Mutations at the interface of a minibinder with ribosome-binding factor A

The binder covered a surface of ribosome-binding factor A, from an unclassified member of candidate division Zixibacteria, that ran from a largely polar N-terminal helix, across a β-sheet, to a C-terminal helix bearing aliphatic and acidic side chains. All structures and effects were computed, and none was measured experimentally.

Target sequence: MKRFNRADRVKSQILRDIQTMLEQELAAKIKGMVTFTDVEISGDLRYATVYYSVLGQEEQKKQAAQYLGGIQKRVQSDLGSLLRLKHTPEIKFAFDPSIERGMRIEQLLNEIEQEKKQSGLDHS

Starting binder sequence: MSEKAKEVLELAEKYYEKIAKINVEIYLADADDEEDEEEAEREALETAERQKKRALEYLRRKLSQ

Structure prediction before any mutation:
Amino acid sequence: MKRFNRADRVKSQILRDIQTMLEQELAAKIKGMVTFTDVEISGDLRYATVYYSVLGQEEQKKQAAQYLGGIQKRVQSDLGSLLRLKHTPEIKFAFDPSIERGMRIEQLLNEIEQEKKQSGLDHS
Amino acid sequence: MSEKAKEVLELAEKYYEKIAKINVEIYLADADDEEDEEEAEREALETAERQKKRALEYLRRKLSQ
């Protein structure tokens, strides 16, 4: 078994709690798919960056960034009741393009949309 | 369904395979024994499967319009 320090345990707890707390809310509020991919936490446990990826096009990425930015304080407050830390870390969300970028999904969606514009005039 | 639409759906499945592996690794950091490890892995895989199902439904609707 890998030996994990306190930061690794808090990182795990934050990711699990955020997935549970936000899964249905994000599905209802954001048209693309937001998934959380990692958490970085400072050594003093005061700051956490929650990384997310978006499966979708630029509009969905912009919508996700705006929504997640707007709920940062609420998420911190909700986590405070769950984490049982002396101080609840300040939460920030940051976009992580690394997984989606390697798979070309946004590029293919853009190409399909352009093809629909050309053929949509013929069929709608 | 076009070949590009089929490719998008296939790539989306691979996307969630990567998410599942990442989540398993992170969730295991909070496991104290083998029972906790099994639950952490199960939870991470179930979460990724729900996300995949919703994403595929969204993509199929978007691609069929």

The 65-residue binder had two helices, both in contact with the target. Each mutant was made from and compared with the parent, the best design up to that point, and mutations were carried forward only where stated.

A55F, in binder helix 2, left predicted affinity about the same. Ala55 rested against target Met33, and phenylalanine also reached Leu55 of the target sheet. Binder Leu59 lost contact with target Leu109, which may have offset the added packing.

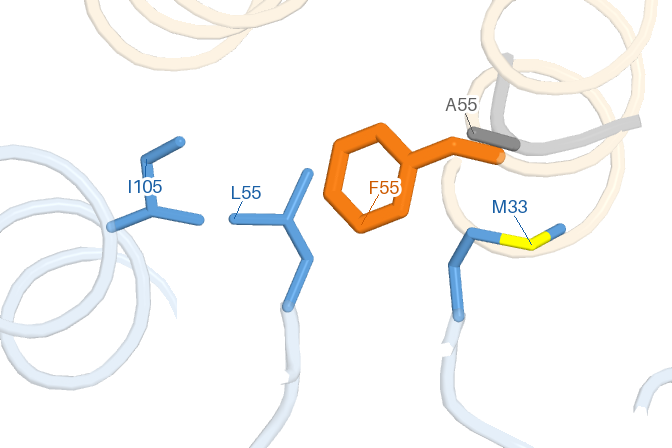
A55F with target Met33, Leu55 and Ile105, showing the old side chain in gray, the new one in orange and target residues in blue. The close-ups each come from a single predicted structure, whose polar contacts are dashed; only those that persist from model to model count as bonds in the text.

The helix 1 mutant A12L/K18I was predicted to bind more weakly. Ala12 had grazed target Leu55 and Ile105, and leucine settled against Leu55, while neither side chain at binder position 18 made steady contact. Binder Lys62 lost its hydrogen bond to target Gln57, but the effect could not be assigned to either mutation.

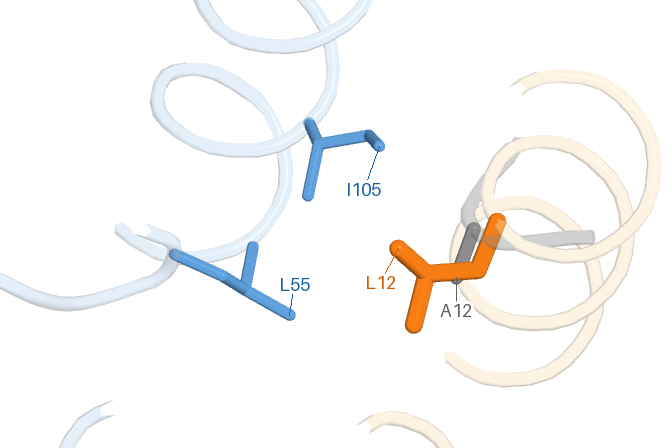
A12L with target Leu55 and Ile105.

Y15I, in helix 1, made little difference to predicted affinity. Tyr15 had hydrogen-bonded to target Ser53 and lain against Leu55 and Ile99, whereas isoleucine met target Arg101. A new hydrogen bond from binder Tyr16 to target Thr35 may have compensated.

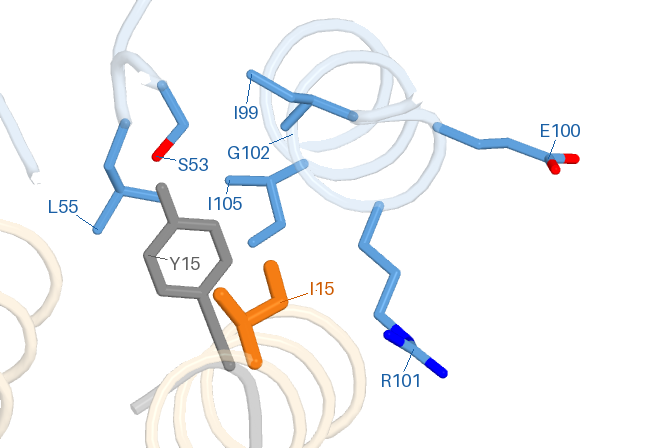
Y15I with target Ser53, Leu55, Ile99 and Arg101.

A55L, in helix 2, gave a predicted loss. Like phenylalanine, leucine contacted target Met33 and Leu55, so bulk alone was an unlikely cause. Here, however, binder Tyr16 parted from target Leu55 and binder Glu7 lost its salt bridge to target Arg104, suggesting a cost elsewhere in the interface.

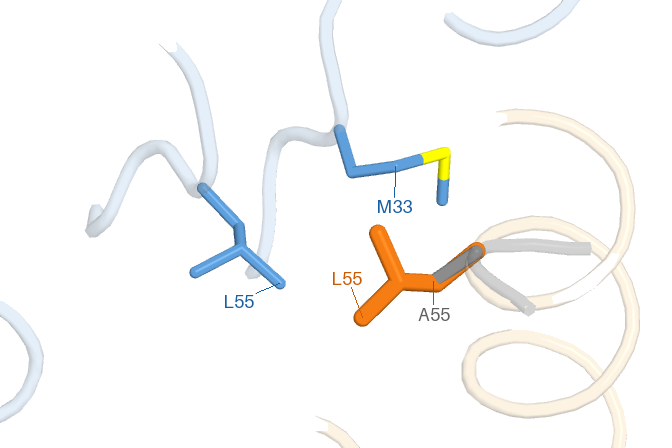
A55L with target Met33 and Leu55.

With Y27N, late in helix 1, predicted affinity was far lower. Tyr27 had lain against Leu15 and Arg16 of the target's N-terminal helix, its backbone hydrogen-bonded to Ser12. Asparagine kept only the Arg16 contact, and binder Asp30 disengaged from target Gln13. A short amide apparently could not replace the ring's broad packing surface.

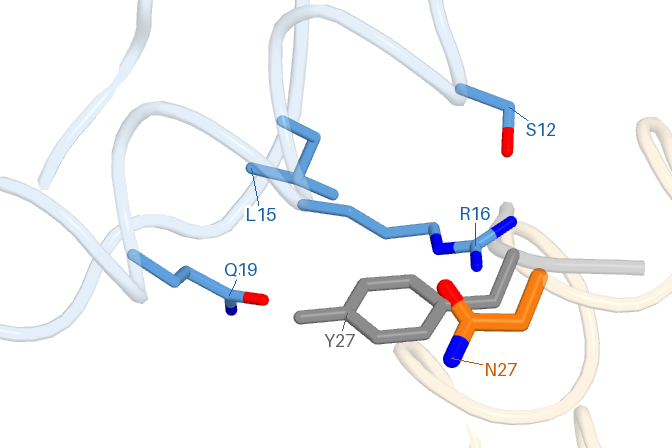
Y27N with target Ser12, Leu15, Arg16 and Gln19.

V8L, early in helix 1, was predicted to bind more tightly. Valine had touched Leu108 and Leu109 of the target's C-terminal helix, and leucine extended to Ile105 and Ile112 as well, probably filling this hydrophobic patch more completely. Binder Lys18 also gained a hydrogen bond to the backbone of target Ile99. This mutant became the parent.

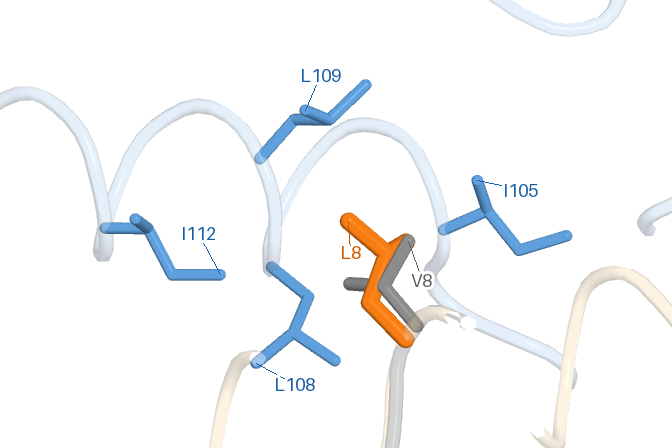
V8L with target Ile105, Leu108, Leu109 and Ile112.

L28A/A55G, with one mutation in each helix, was predicted to bind about as well as the parent. Binder position 28 gave up a marginal contact with target Phe4, and Gly55 only brushed target Met33 and Leu55. Neither original side chain appeared essential.

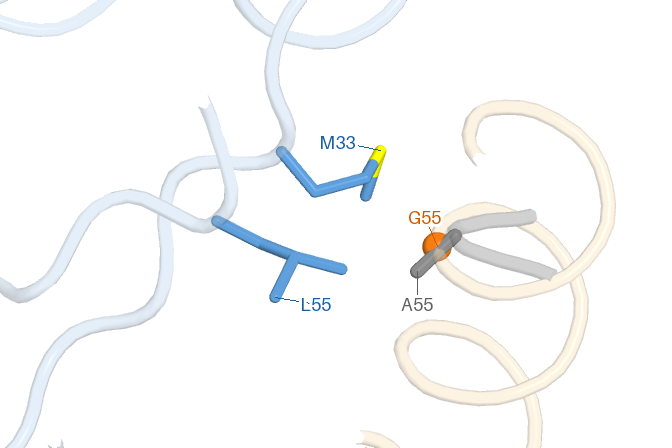
A55G with target Met33 and Leu55.

Predicted affinity was essentially unchanged by Y15F in helix 1 together with S64A in helix 2. Phe15 lacked the tyrosine's hydrogen bonds to target Ser53 and the Val54 backbone but stayed against Leu55, Ile99 and Met103. Binder Tyr16 gained a hydrogen bond to target Thr35, possibly compensating. Binder residue 64 remained at the margin, near target Lys116.

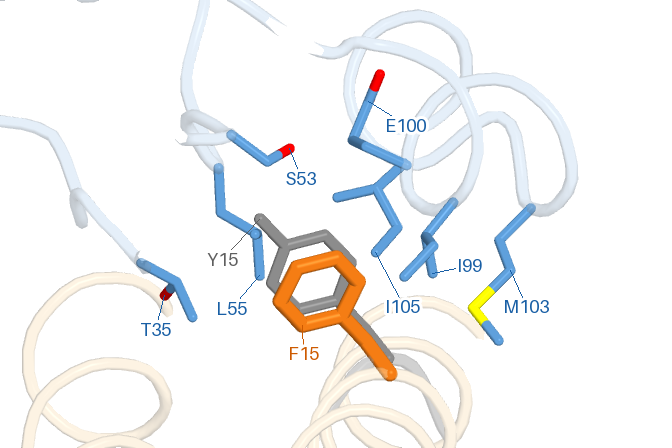
Y15F with target Thr35, Ser53, Leu55, Ile99 and Met103.

E7T in helix 1 with A40W in helix 2 produced no clear predicted change. Thr7 retained the contact with target Leu108 but lost the salt bridge to Arg104, while Trp40 leaned on target Arg16, which alanine had scarcely reached. The two effects may have been small or may have cancelled.

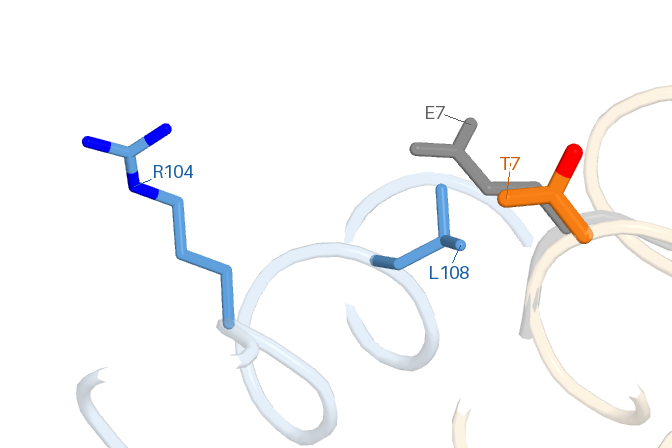
E7T with target Arg104 and Leu108.

Y27A, in helix 1, caused a large predicted loss. Alanine lost the packing against target Leu15 and Arg16 and the backbone hydrogen bond to Ser12. Binder Ile26 also withdrew from target Lys11 and Asp38, suggesting that the tyrosine helped seat this whole end of the helix.

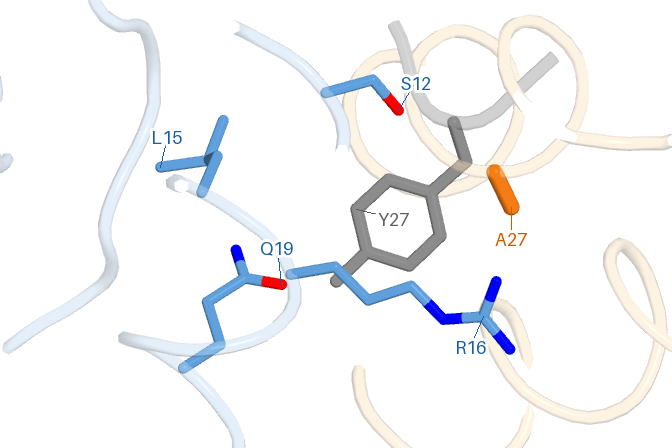
Y27A with target Ser12, Leu15, Arg16 and Gln19.

The helix 1 mutant L8M was predicted to bind far more weakly. Methionine touched target Ile105, Leu108, Leu109 and Ile112 just as leucine had, so the local contacts did not explain the result. Binder Tyr15 lost packing with target Leu55, Ile99 and Met103, perhaps because the longer, more flexible side chain altered how the helix sat.

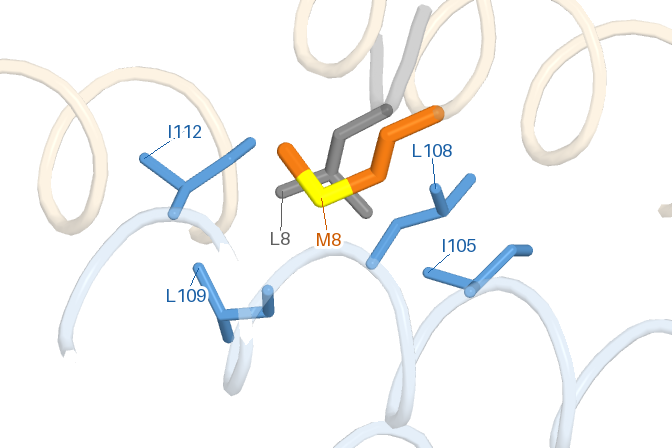
L8M with target Ile105, Leu108, Leu109 and Ile112.

Y27W, in helix 1, lowered predicted affinity. Tryptophan preserved the backbone hydrogen bond to target Ser12 and the contact with Arg16, but no longer met Leu15. An aromatic ring thus seemed to do part of the tyrosine's job, consistent with a milder penalty than for asparagine or alanine.

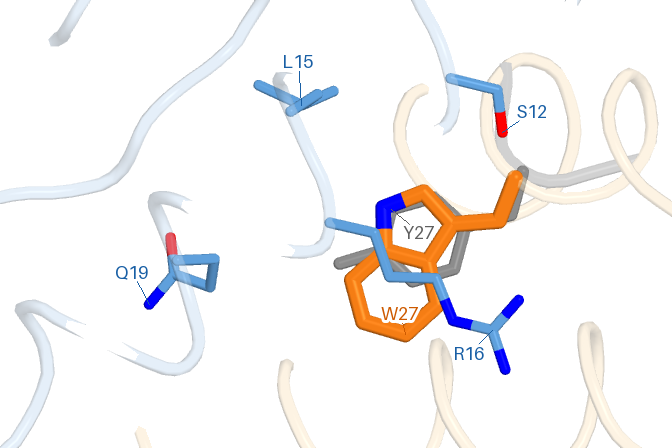
Y27W with target Ser12, Leu15, Arg16 and Gln19.

Q51H/Y58W, both in helix 2, brought a predicted gain. Gln51 had hydrogen-bonded to target Gln19 and Thr35; histidine bonded to Glu23 and Thr35 and lay against Gln19 and Met33. Tyr58 had rested on target Lys31, whereas the larger indole also covered Gly32, Leu55, Gly56, Gln60 and Leu109. Broader packing around the sheet plausibly outweighed the lost salt bridge between binder Arg54 and target Glu23, although neither mutation was tested alone. Both joined V8L in the parent.

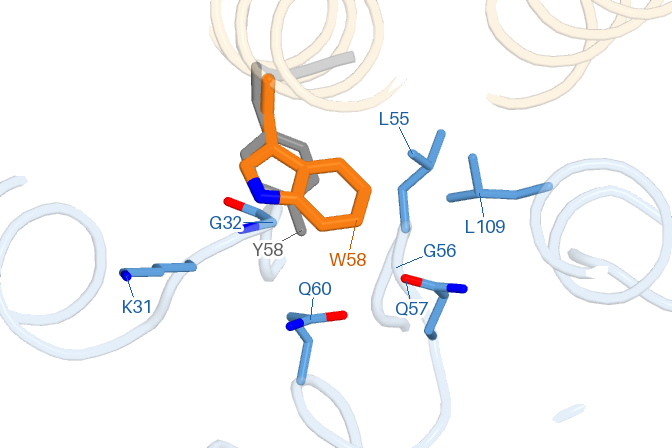
Y58W with target Lys31, Gly32, Leu55, Gly56, Gln60 and Leu109.

K18N, in helix 1, was about neutral for predicted affinity. Lys18 had hydrogen-bonded to the backbone of Ser98 and Ile99 in a target loop, which asparagine only skimmed. Those bonds may have been worth little, or the restored salt bridge from binder Glu7 to target Arg104 may have made up for them.

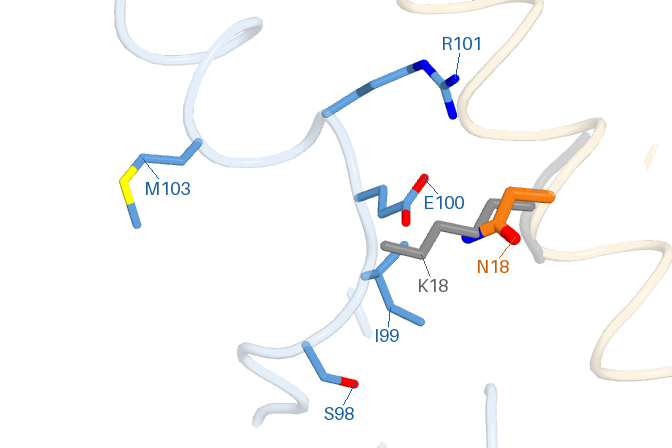
K18N with target Ser98, Ile99, Glu100 and Arg101.

After D32S, in the loop between the binder helices, predicted affinity stayed near that of the parent. Serine gave up the salt bridge to target Arg9 and formed no steady contact. That ion pair probably contributed little, perhaps because binder Asp30 also paired with the arginine.

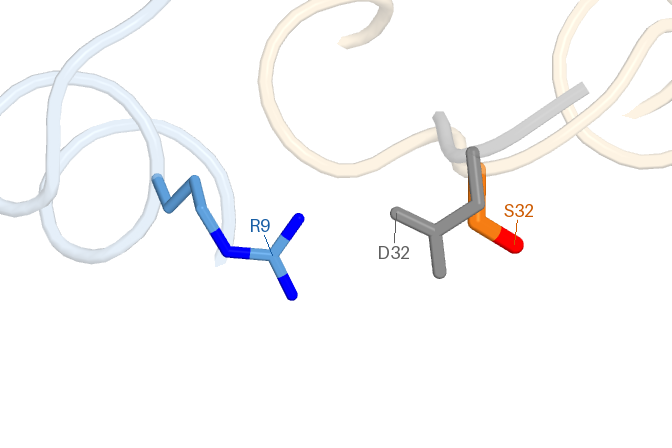
D32S with target Arg9.

D30I, at the end of helix 1, was predicted to bind more weakly. Asp30 had formed a salt bridge with target Arg9 and a hydrogen bond with Gln13. Isoleucine instead pressed against target Ser12, Gln13 and Arg16, and binder Tyr27 lost its backbone hydrogen bond. Nonpolar packing appeared to be a poor substitute on this polar, positively charged surface.

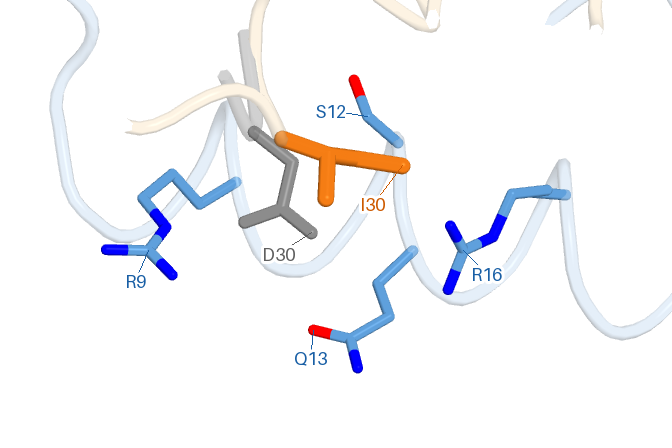
D30I with target Arg9, Ser12, Gln13 and Arg16.

For Y15M in helix 1 combined with E43Q in helix 2, predicted affinity was lower. Met15 kept most of the tyrosine's packing but none of its hydrogen bonds to the target sheet, and neutral Gln43 touched target Arg16 without the glutamate's salt bridge. Earlier tolerance at binder position 15 pointed toward E43Q, but the parent had since changed and the two mutations were not separated.

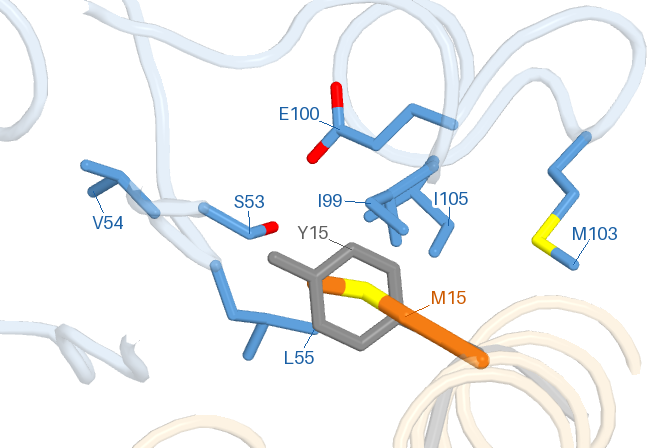
Y15M with target Ser53, Val54, Leu55, Ile99, Met103 and Ile105.

The best design overall carried V8L, Q51H and Y58W. Its interface was modelled with confidence, and its predicted affinity was far higher than that of the starting binder.

Final binder sequence: MSEKAKELLELAEKYYEKIAKINVEIYLADADDEEDEEEAEREALETAERHKKRALEWLRRKLSQ

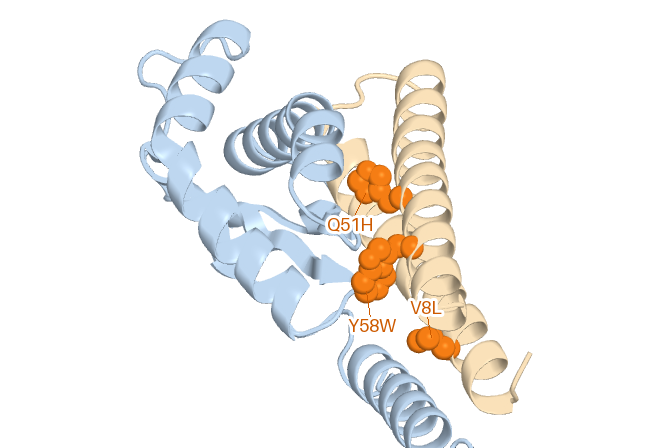
The final complex, with the target in pale blue, the binder in pale orange and side chains that differ from the start as orange spheres.

Taken together, the predictions favored a binder matched to each part of the target surface. The hydrophobic patch on the target's C-terminal helix preferred leucine at binder position 8. The target's N-terminal helix preferred binder Tyr27 against its Leu15 and Arg16, and an acidic side chain at binder position 30 facing its Arg9 and Gln13. Around the sheet, the favored pair was binder His51 and Trp58, which combined hydrogen bonding with a broad aromatic surface.

The predictions disfavored methionine at binder position 8 and small side chains at 27 most strongly, followed by tryptophan at 27, isoleucine at 30, leucine at 55, and the pairs A12L/K18I and Y15M/E43Q. Binder Lys18 and Asp32 could be exchanged for smaller polar residues at little predicted cost, so a modelled hydrogen bond or salt bridge did not by itself mark a position as important.